# Designing a minibinder against the Lj965 prophage protein

The target is the Lj965 prophage protein, from unclassified Bacillota.

Target sequence: MLTQSEADALIAVPKRMLEPSLIELPSRGQRKCYPAKSADGRSDFLFDVRVSGVKVSNRTCQERVHVSEVLLRLDMDGPPHDNPDGQEIIGPHLHVYREGFAARWAYPVPAEILRYGHLLPDIFYGFLEYCNVIDIPSIQGGLPI

Starting binder: MDDFDYRAAFEDYARRREENPGGFFPGAWDTYDRLEELRSPAAIDFVLDILDELGLDKAPGQLFADDLRNLRRWIAR

The predicted pose of the binder on its target:
């Protein structure tokens, strides 16, 4: 379990993908995991991408630290989410780690994540940039959505 | 697969992840994808009961349980 100060620092820290040349995204009904490390070498991160097999527009991008701690998770076109205070968030949303709540709090997607477009490669690039991944490799594959 | 052993997967995770029993774990997305395809509220309730029994639906790691509850409501609409 992370304090909020630790989580905020891990979200902000510069990171590099371990495989620097190409990110190949999953197809319908698949998921992939892409390891990264903080630029200072002290922390290990995992980036996940999932495409629903039922509804291909339902895509998830996720940042984990310490194998299992979800820092950020972007849900595109999935079910509405009820926040811990009972507020329903409809449409695309970003889960953010809150001490004592894990990543159960969600907010409307920050505009900067979507600045490169709404196809999965564009979304994942924006997500990686939002997570402060530097020297982002080329991203391709998956569905044209 | 229809016969995924939900209990065995979650028991193994709970035993090994004592510090963060509700964090992201192997099989979470496999479980979610299977339940999304099945569209069965009863199957979702079955998995939620396992999570409750094992304490994996407690804060701070309740996110997967939230995902299942949201899915359950979504397929009911």
């Amino acid at each position: 379990m992370l304090t909020q100060s630790e989580a905020d620092a891990l979200i902000a820290v510069p990171k590099r993908m371990l495989e620097p040349s190409l990110i190949e995204l999953p197809s319908r009904g698949q998921r992939k995991c892409y390891p990264a490390k903080s630029a200072d070498g002290r922390s290990d991160f995992l980036f996940d991408v999932r495409v629903s097999g039922v509804k291909v527009s339902n895509r998830t991008c996720q940042e984990r630290v310490h194998v299992s701690e979800v820092l950020l998770r972007l849900d595109m076109d999935g079910p509405p989410h009820d926040n811990p205070d009972g507020q329903e968030i409809i449409g695309p949303h970003l889960h953010v780690y809150r001490e004592g709540f894990a990543a159960r709090w969600a907010y409307p997607v920050p505009a900067e994540i979507l600045r490169y477009g709404h196809l999965l490669p564009d979304i994942f690039y924006g997500f990686l940039e939002y997570c402060n991944v530097i020297d982002i490799p080329s991203i391709q594959g998956g569905l044209p959505i | 697969m229809d016969d995924f052993d939900y209990r065995a997967a979650f028991e193994d995770y709970a035993r090994r992840r004592e510090e963060n029993p509700g964090g992201f774990f192997p099989g979470a997305w496999d479980t979610y994808d299977r339940l999304e395809e099945l569209r069965s509220p009863a199957a979702i309730d079955f998995v939620l009961d396992i999570l409750d029994e094992l304490g994996l639906d407690k804060a701070p790691g309740q996110l997967f349980a939230d995902d299942l509850r949201n899915l359950r409501r979504w397929i009911a609409r």

All structures here, and all verdicts on whether binding improves, declines or holds, are computed rather than measured.

## Helices 2 and 4 and their neighboring loops

The first mutant carries the binder edits Phe24→Trp and Pro60→Asp, and the modelled interaction stays about level with the starting design, our baseline. In helix 2, Phe24 lies against target Gln62, Arg64, Ser68 and Val70, with a backbone hydrogen bond to Ser68. Trp24 keeps no steady contact, so this patch appears dispensable. Loop position 60 offers the target little as either residue.

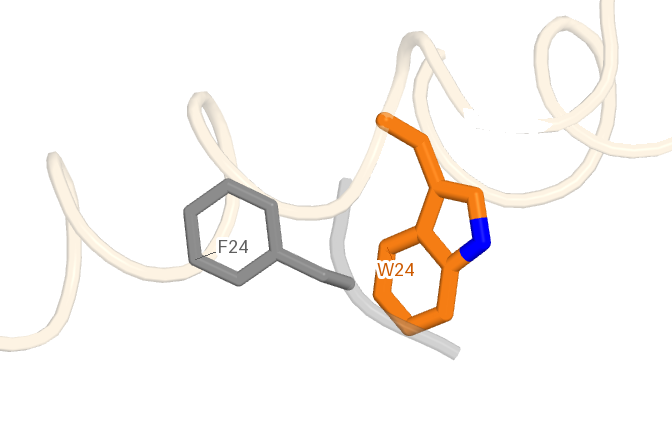
Phe24→Trp, with the old side chain gray and the new one orange; target residues, blue in other close-ups, are too distant to be drawn. In every panel, a dashed line is a polar contact in that particular model; the text follows the consensus of the predictions, so the two can differ.

With Asn20→Arg and Asp66→Trp, the modelled interaction gets weaker. Asp66, in helix 4, forms a salt bridge with target Arg104. Tryptophan rests against target Arg104 and Pro84 and hydrogen-bonds to the Asp82 backbone, but cannot replace the charge pairing. That is a plausible cause, although binder loop position 20 also loses its faint contacts.

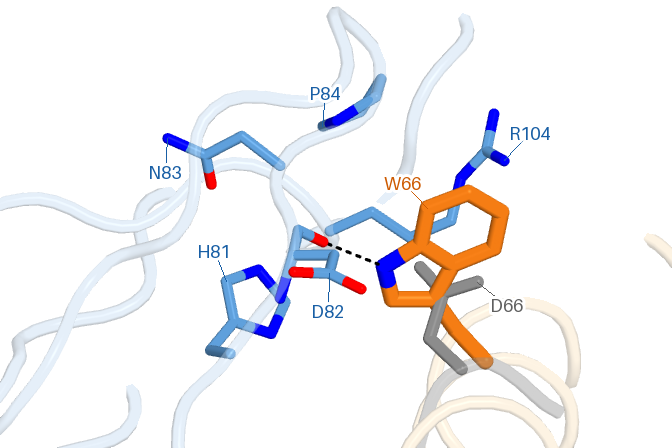
Asp66→Trp beside target His81, Asp82, Pro84 and Arg104.

Combining Tyr32→Phe, Glu36→Asp and Arg73→Glu weakens the modelled interaction. Glu36, in helix 2, pairs with target Arg50 and hydrogen-bonds to Ser52 and Asn58, while the shorter aspartate holds none of them. The binder's ring at 32 moves from target Arg50 to Pro79, and its position 73 loses salt bridges to target Asp82 and Glu88. The pose shifts, and no single edit can be blamed.

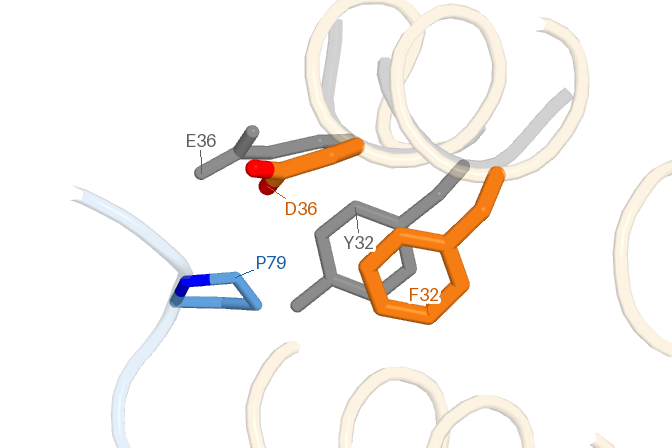
Glu36→Asp and Tyr32→Phe, with target Pro79.

Leu63→Tyr, Asn70→Tyr and Trp74→Asn, all in helix 4, make the modelled interaction far weaker. Both tyrosines find partners, Tyr63 around target His81 and His95 and Tyr70 around target Lys55 and Pro79, while Asn74 retains only target Lys55. Yet the binder moves, and its Gln62 and Asp66 release target Arg104. The added rings may be displacing the helix.

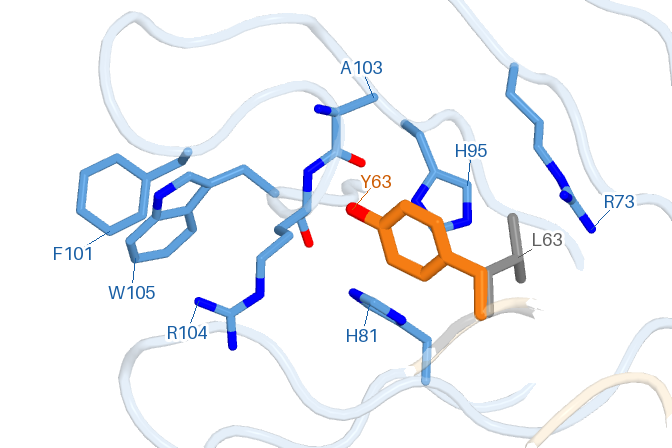
Leu63→Tyr among target Arg73, His81, His95, Ala103 and Arg104.

The mutant with Glu36→Gln and Trp74→Leu has a weaker modelled interaction. Neutral Gln36 loses the links to target Arg50, Ser52 and Asn58, and Leu74 meets target Pro80 in place of Lys55, Gly78 and Pro79. The binder settles differently, which could reflect either edit or both.

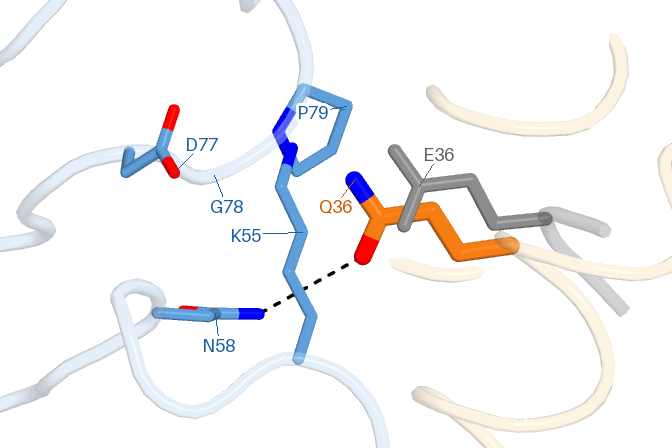
Glu36→Gln near target Lys55, Asn58, Gly78 and Pro79.

## Around target His81, Arg50 and Arg73

Asn70→Asp, made alone, strengthens the modelled interaction. The binder's asparagine already hydrogen-bonds to target His81. Aspartate keeps that bond, nestles against the histidine and adds a hydrogen bond to the backbone of target Asp82. A carboxylate is a good acceptor for a backbone NH, so it probably improves the local bonding without adding bulk. This mutant becomes the baseline.

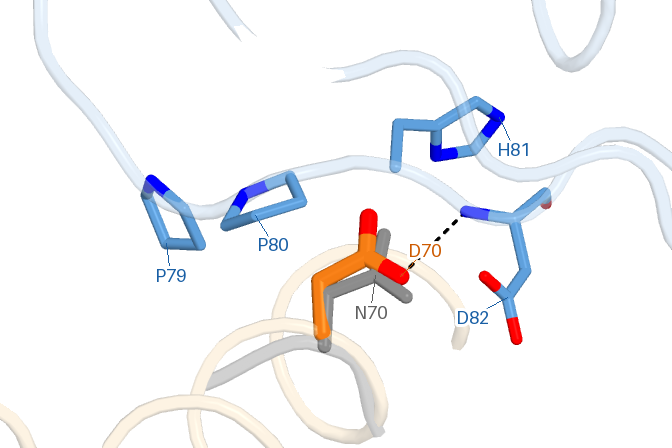
Asn70→Asp alongside target Pro79, Pro80, His81 and Asp82.

After Glu36→Leu, the modelled interaction is essentially unchanged. Leucine keeps the nonpolar contact with target Val54 but gives up the salt bridge and hydrogen bonds. Binder Asp33 picks up bonds to target Ser52 and the Gly53 backbone, which may compensate. A well-connected residue can still be replaceable. As with every tie, the baseline is kept.

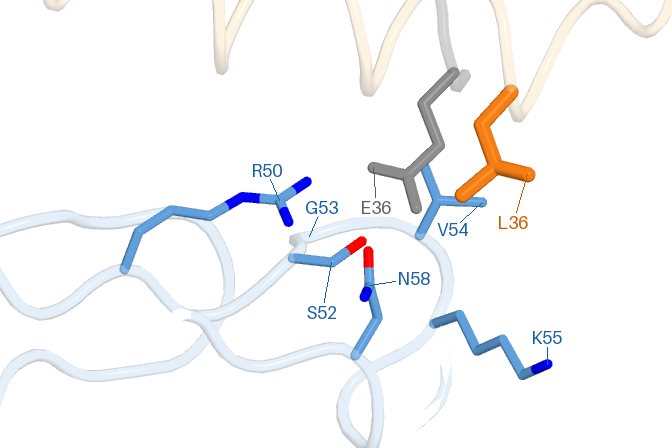
Glu36→Leu with target Arg50, Ser52, Val54 and Asn58.

Pairing Tyr32→Gln with Asp70→Trp leaves the modelled interaction far weaker. The binder cannot be placed reliably, so its new contacts are unknown. The edits remove both the ring lying against target Arg50 and the carboxylate bonded to target His81 and Asp82. Tryptophan may be too large at 70, though its effect is not isolated.

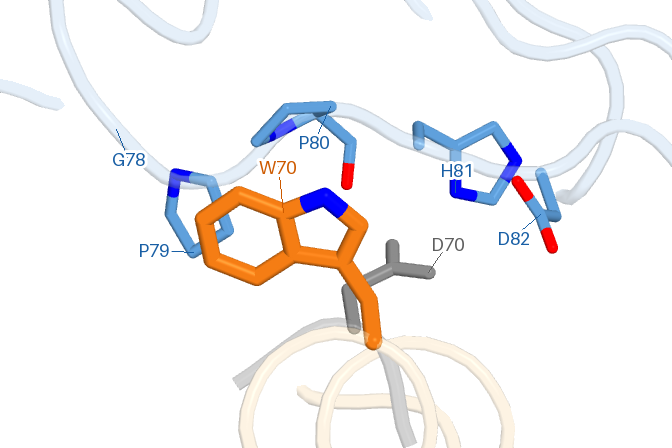
Asp70→Trp and the target stretch from Gly78 to Asp82.

The single edit Asp67→Leu gives a weaker modelled interaction. Asp67, in helix 4, forms a salt bridge with target Arg73, which leucine only grazes. The two side chains are broadly alike in shape, so the missing negative charge is the likely explanation.

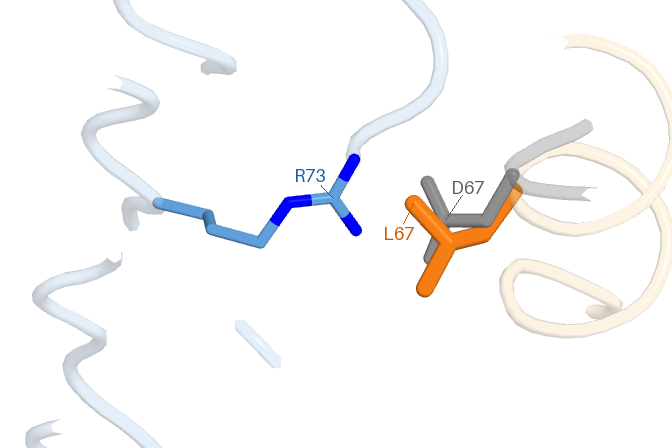
Asp67→Leu next to target Arg73.

When Glu37→Leu, Asp70→Leu and Trp74→Met come together, the modelled interaction weakens greatly. No dependable arrangement of the complex emerges. In the baseline, Glu37 merely brushes target Val54, Trp74 covers target Gly78 to Pro80, and Asp70 makes hydrogen bonds that a leucine side chain cannot. Suspicion again falls on position 70, without excluding the others.

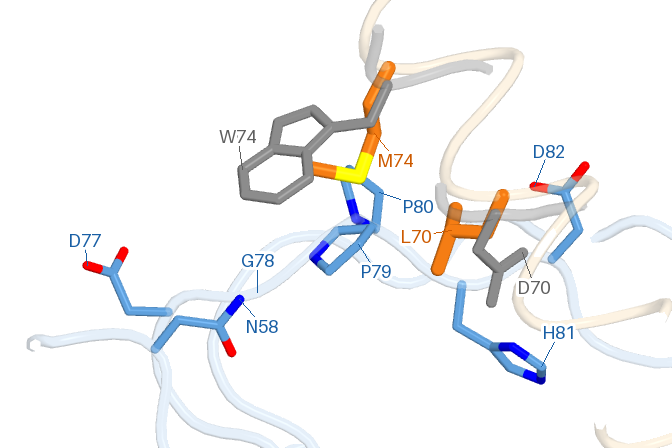
Trp74→Met and Asp70→Leu near target Asn58 and Asp77 through Asp82.

## Around target Ala103, Arg31 and Asp82

Tyr32→Leu with Leu63→Glu preserves the strength of the modelled interaction. Leu32 hardly reaches target Arg50, suggesting that the aromatic ring is optional. Glu63 loses leucine's contact with target Arg73 but stays against Ala103 and hydrogen-bonds to its backbone, so this site appears to accept a polar side chain too.

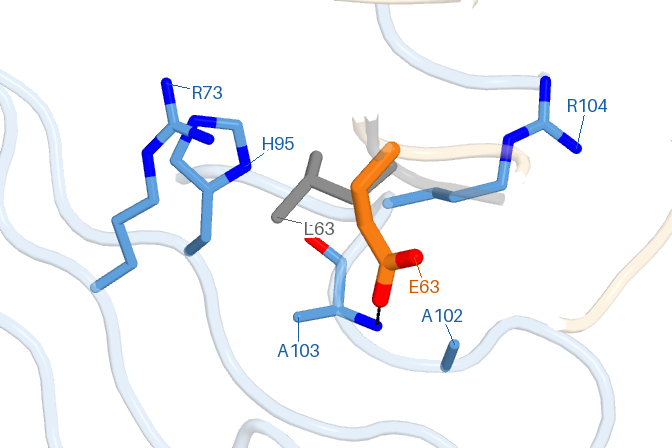
Leu63→Glu among target Arg73, His95, Ala103 and Arg104.

Asp30→His makes little difference to the modelled interaction. A salt bridge from helix 2 to target Arg31 dwindles to a glancing contact. Compare binder Asp67: salt bridges are not equally valuable, perhaps because some gain little over leaving both charges in water.

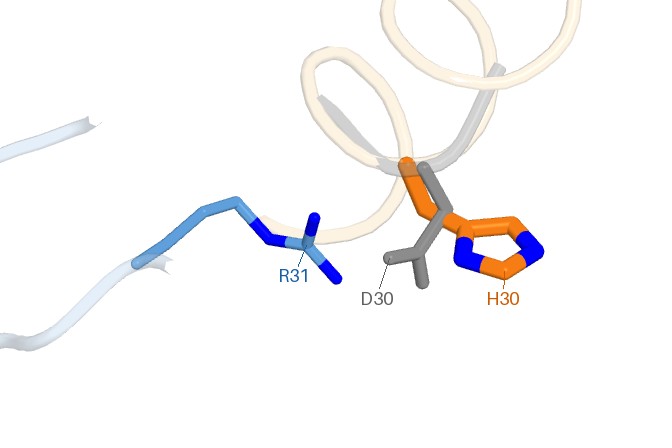
Asp30→His beside target Arg31.

With Leu63→Trp, Trp74→Arg and Arg77→Gln, the modelled interaction becomes much weaker, and the binder's placement is uncertain. The baseline has Leu63 against target Arg73 and Ala103, Trp74 over target Gly78 to Pro80, and its terminal Arg77 paired with target Glu88. Crowding at 63 would fit the earlier tyrosine mutant, but the altered charges could matter as well.

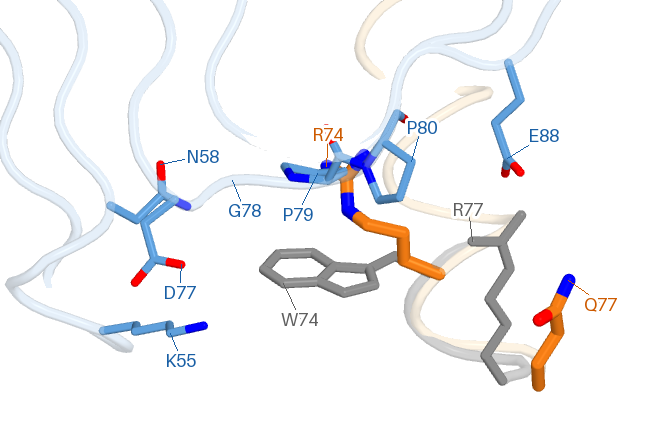
Trp74→Arg and Arg77→Gln with target Lys55, Pro79, Pro80 and Glu88.

Under the binder edit Arg73→Glu alone, the modelled interaction holds about steady. A salt bridge to target Asp82 gives way to a negative charge near target Asp82 and Glu88. Repulsion would be expected, and the contacts do not explain the tolerance.

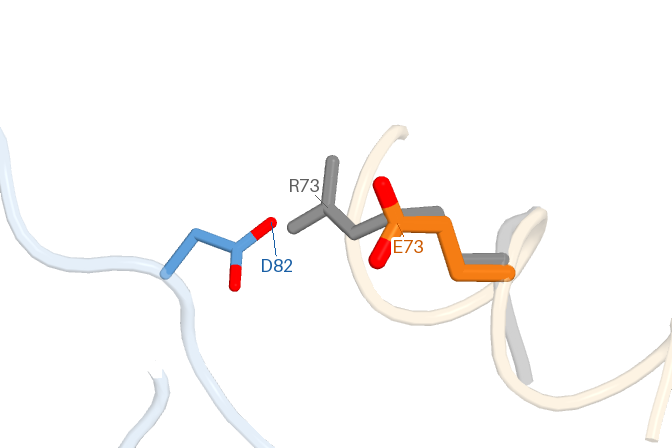
Binder Arg73→Glu near target Asp82.

## The start of helix 2 and the end of helix 4

Phe25→Ile and Phe46→Gln together produce a stronger modelled interaction. Neither position, in helices 2 and 3 respectively, has a steady target contact before or after. The pose shifts: binder Phe24 leaves target Arg64 and Ser68, while binder Asn20 and Pro21 engage that patch. The benefit is presumably indirect and cannot be assigned to one edit. Both enter the baseline.

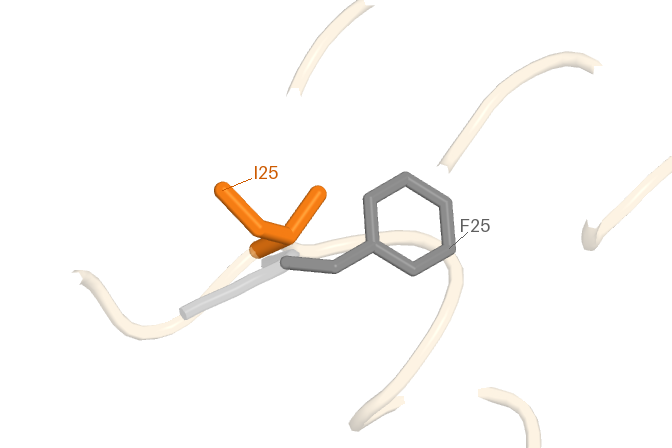
Phe25→Ile, with no target residue near enough to be drawn.

Adding Asp12→Arg, Gly27→Val and Trp74→Glu makes the modelled interaction stronger. Positions 12 and 27, in helices 1 and 2, have no lasting target contact, and Glu74 touches only target Pro79. Elsewhere, binder Ile25 now meets target Arg64 and binder Trp29 gains contact with target Asp48 and Gln62, as the binder's Asn20 and Pro21 let go. Helix 2 may be better seated. All three edits are carried forward.

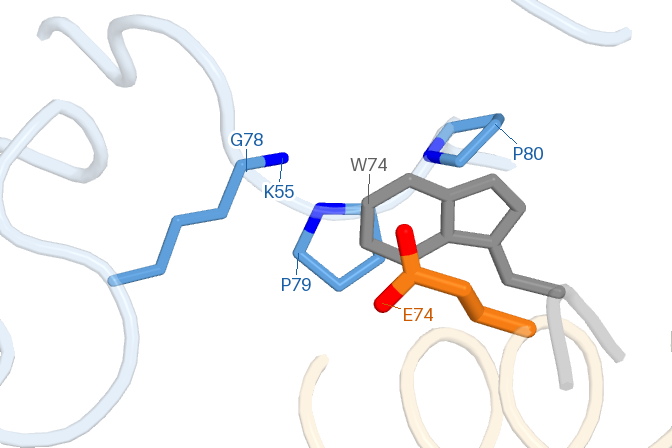
Trp74→Glu beside target Lys55, Gly78, Pro79 and Pro80.

## The target loops at Val54 and Pro79

Glu36→Ala leaves the modelled interaction about as strong as the baseline's. Alanine cannot make glutamate's bonds to target Arg50, Ser52 and Asn58, and scarcely reaches Val54. Together with the leucine result, this suggests that the polar network adds little net benefit, and that its loss alone does not explain the earlier Asp36 and Gln36 mutants.

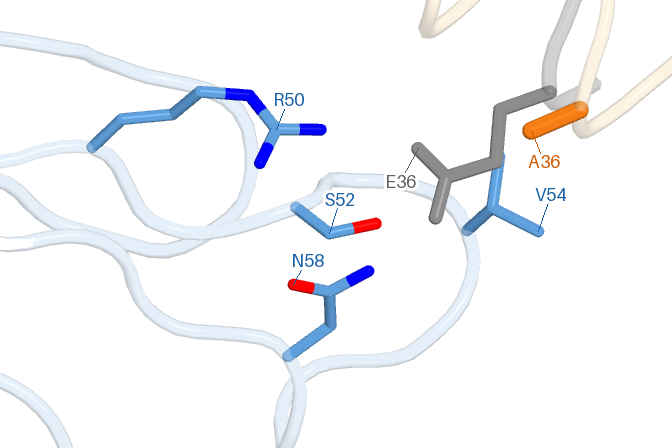
Glu36→Ala with target Arg50, Ser52, Val54 and Asn58.

The charge reversal Glu37→Arg has no clear effect on the modelled interaction. Arginine reaches from helix 2 to lie against target Val54, which glutamate only skims. Valine offers no charge to pair with, which may explain why either sign is acceptable.

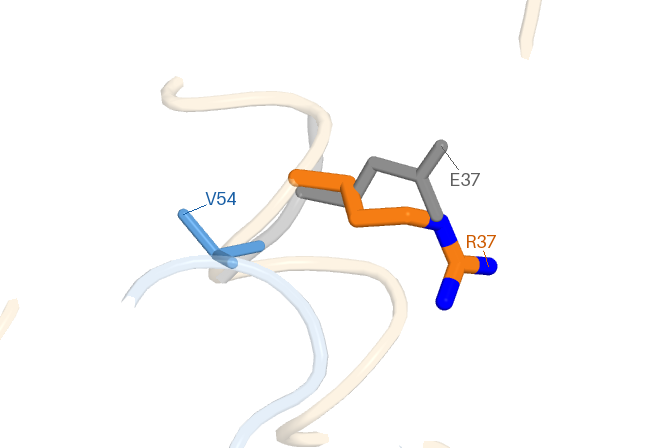
Glu37→Arg next to target Val54.

Glu74→Trp restores the original residue, and the modelled interaction remains much the same. The ring again covers target Gly78, Pro79 and Pro80, while binder Asp70 loses contact with Pro80. The earlier gain therefore probably owes more to Asp12→Arg, Gly27→Val or both than to Trp74→Glu. The baseline keeps Glu74.

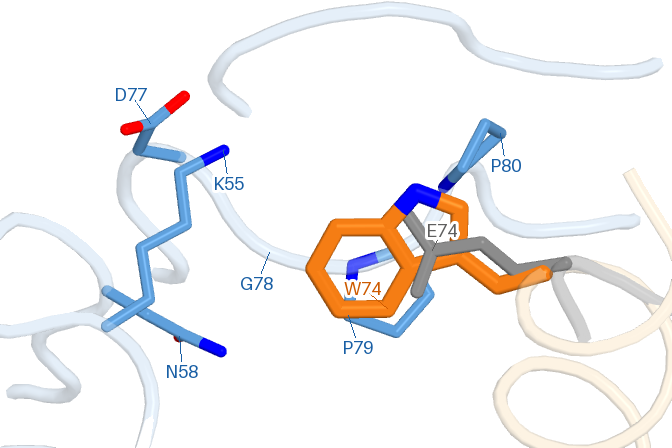
Glu74→Trp near target Lys55, Gly78, Pro79 and Pro80.

## The whole interface

The best design carries Asp12→Arg, Phe25→Ile, Gly27→Val, Phe46→Gln, Asn70→Asp and Trp74→Glu. Its modelled interaction is far stronger than the starting design's, and its interface is predicted with confidence.

Final binder: MDDFDYRAAFERYARRREENPGGFIPVAWDTYDRLEELRSPAAIDQVLDILDELGLDKAPGQLFADDLRDLRREIAR

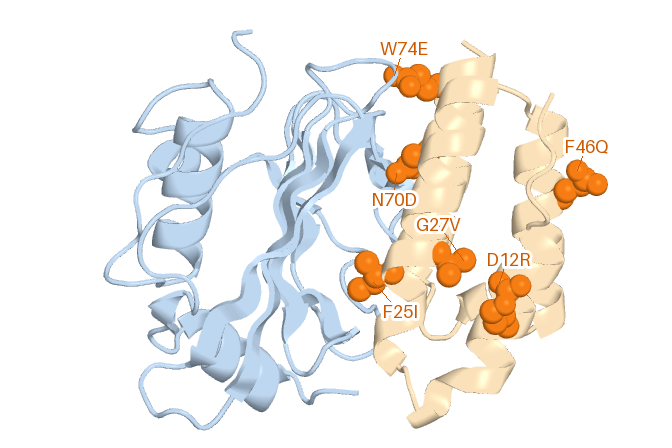
The final complex, with the target pale blue, the binder pale orange and the side chains that differ from the start as orange spheres.

The predictions favor a row of small acidic side chains on binder helix 4: Asp66 for target Arg104, Asp67 for target Arg73, and Asp70 for target His81 and the Asp82 backbone. Single edits support positions 67 and 70, while the case for 66 rests on a double mutant. On helix 2, Trp29 lies across target Arg31, Asp48, Arg50 and Gln62, and binder Asp33 pairs with both of those arginines. A large aromatic and an acid seem well suited there, although neither is tested by an edit.

Binder positions 30, 32, 36, 37 and 73 each tolerate some substitution, and 74 accepts glutamate or tryptophan. Positions without direct contacts deserve attention too, since editing them can improve predicted binding. The predictions disfavor hydrophobic replacements for the helix 4 aspartates and, less certainly, large aromatic rings at binder position 63, where leucine or glutamate fits.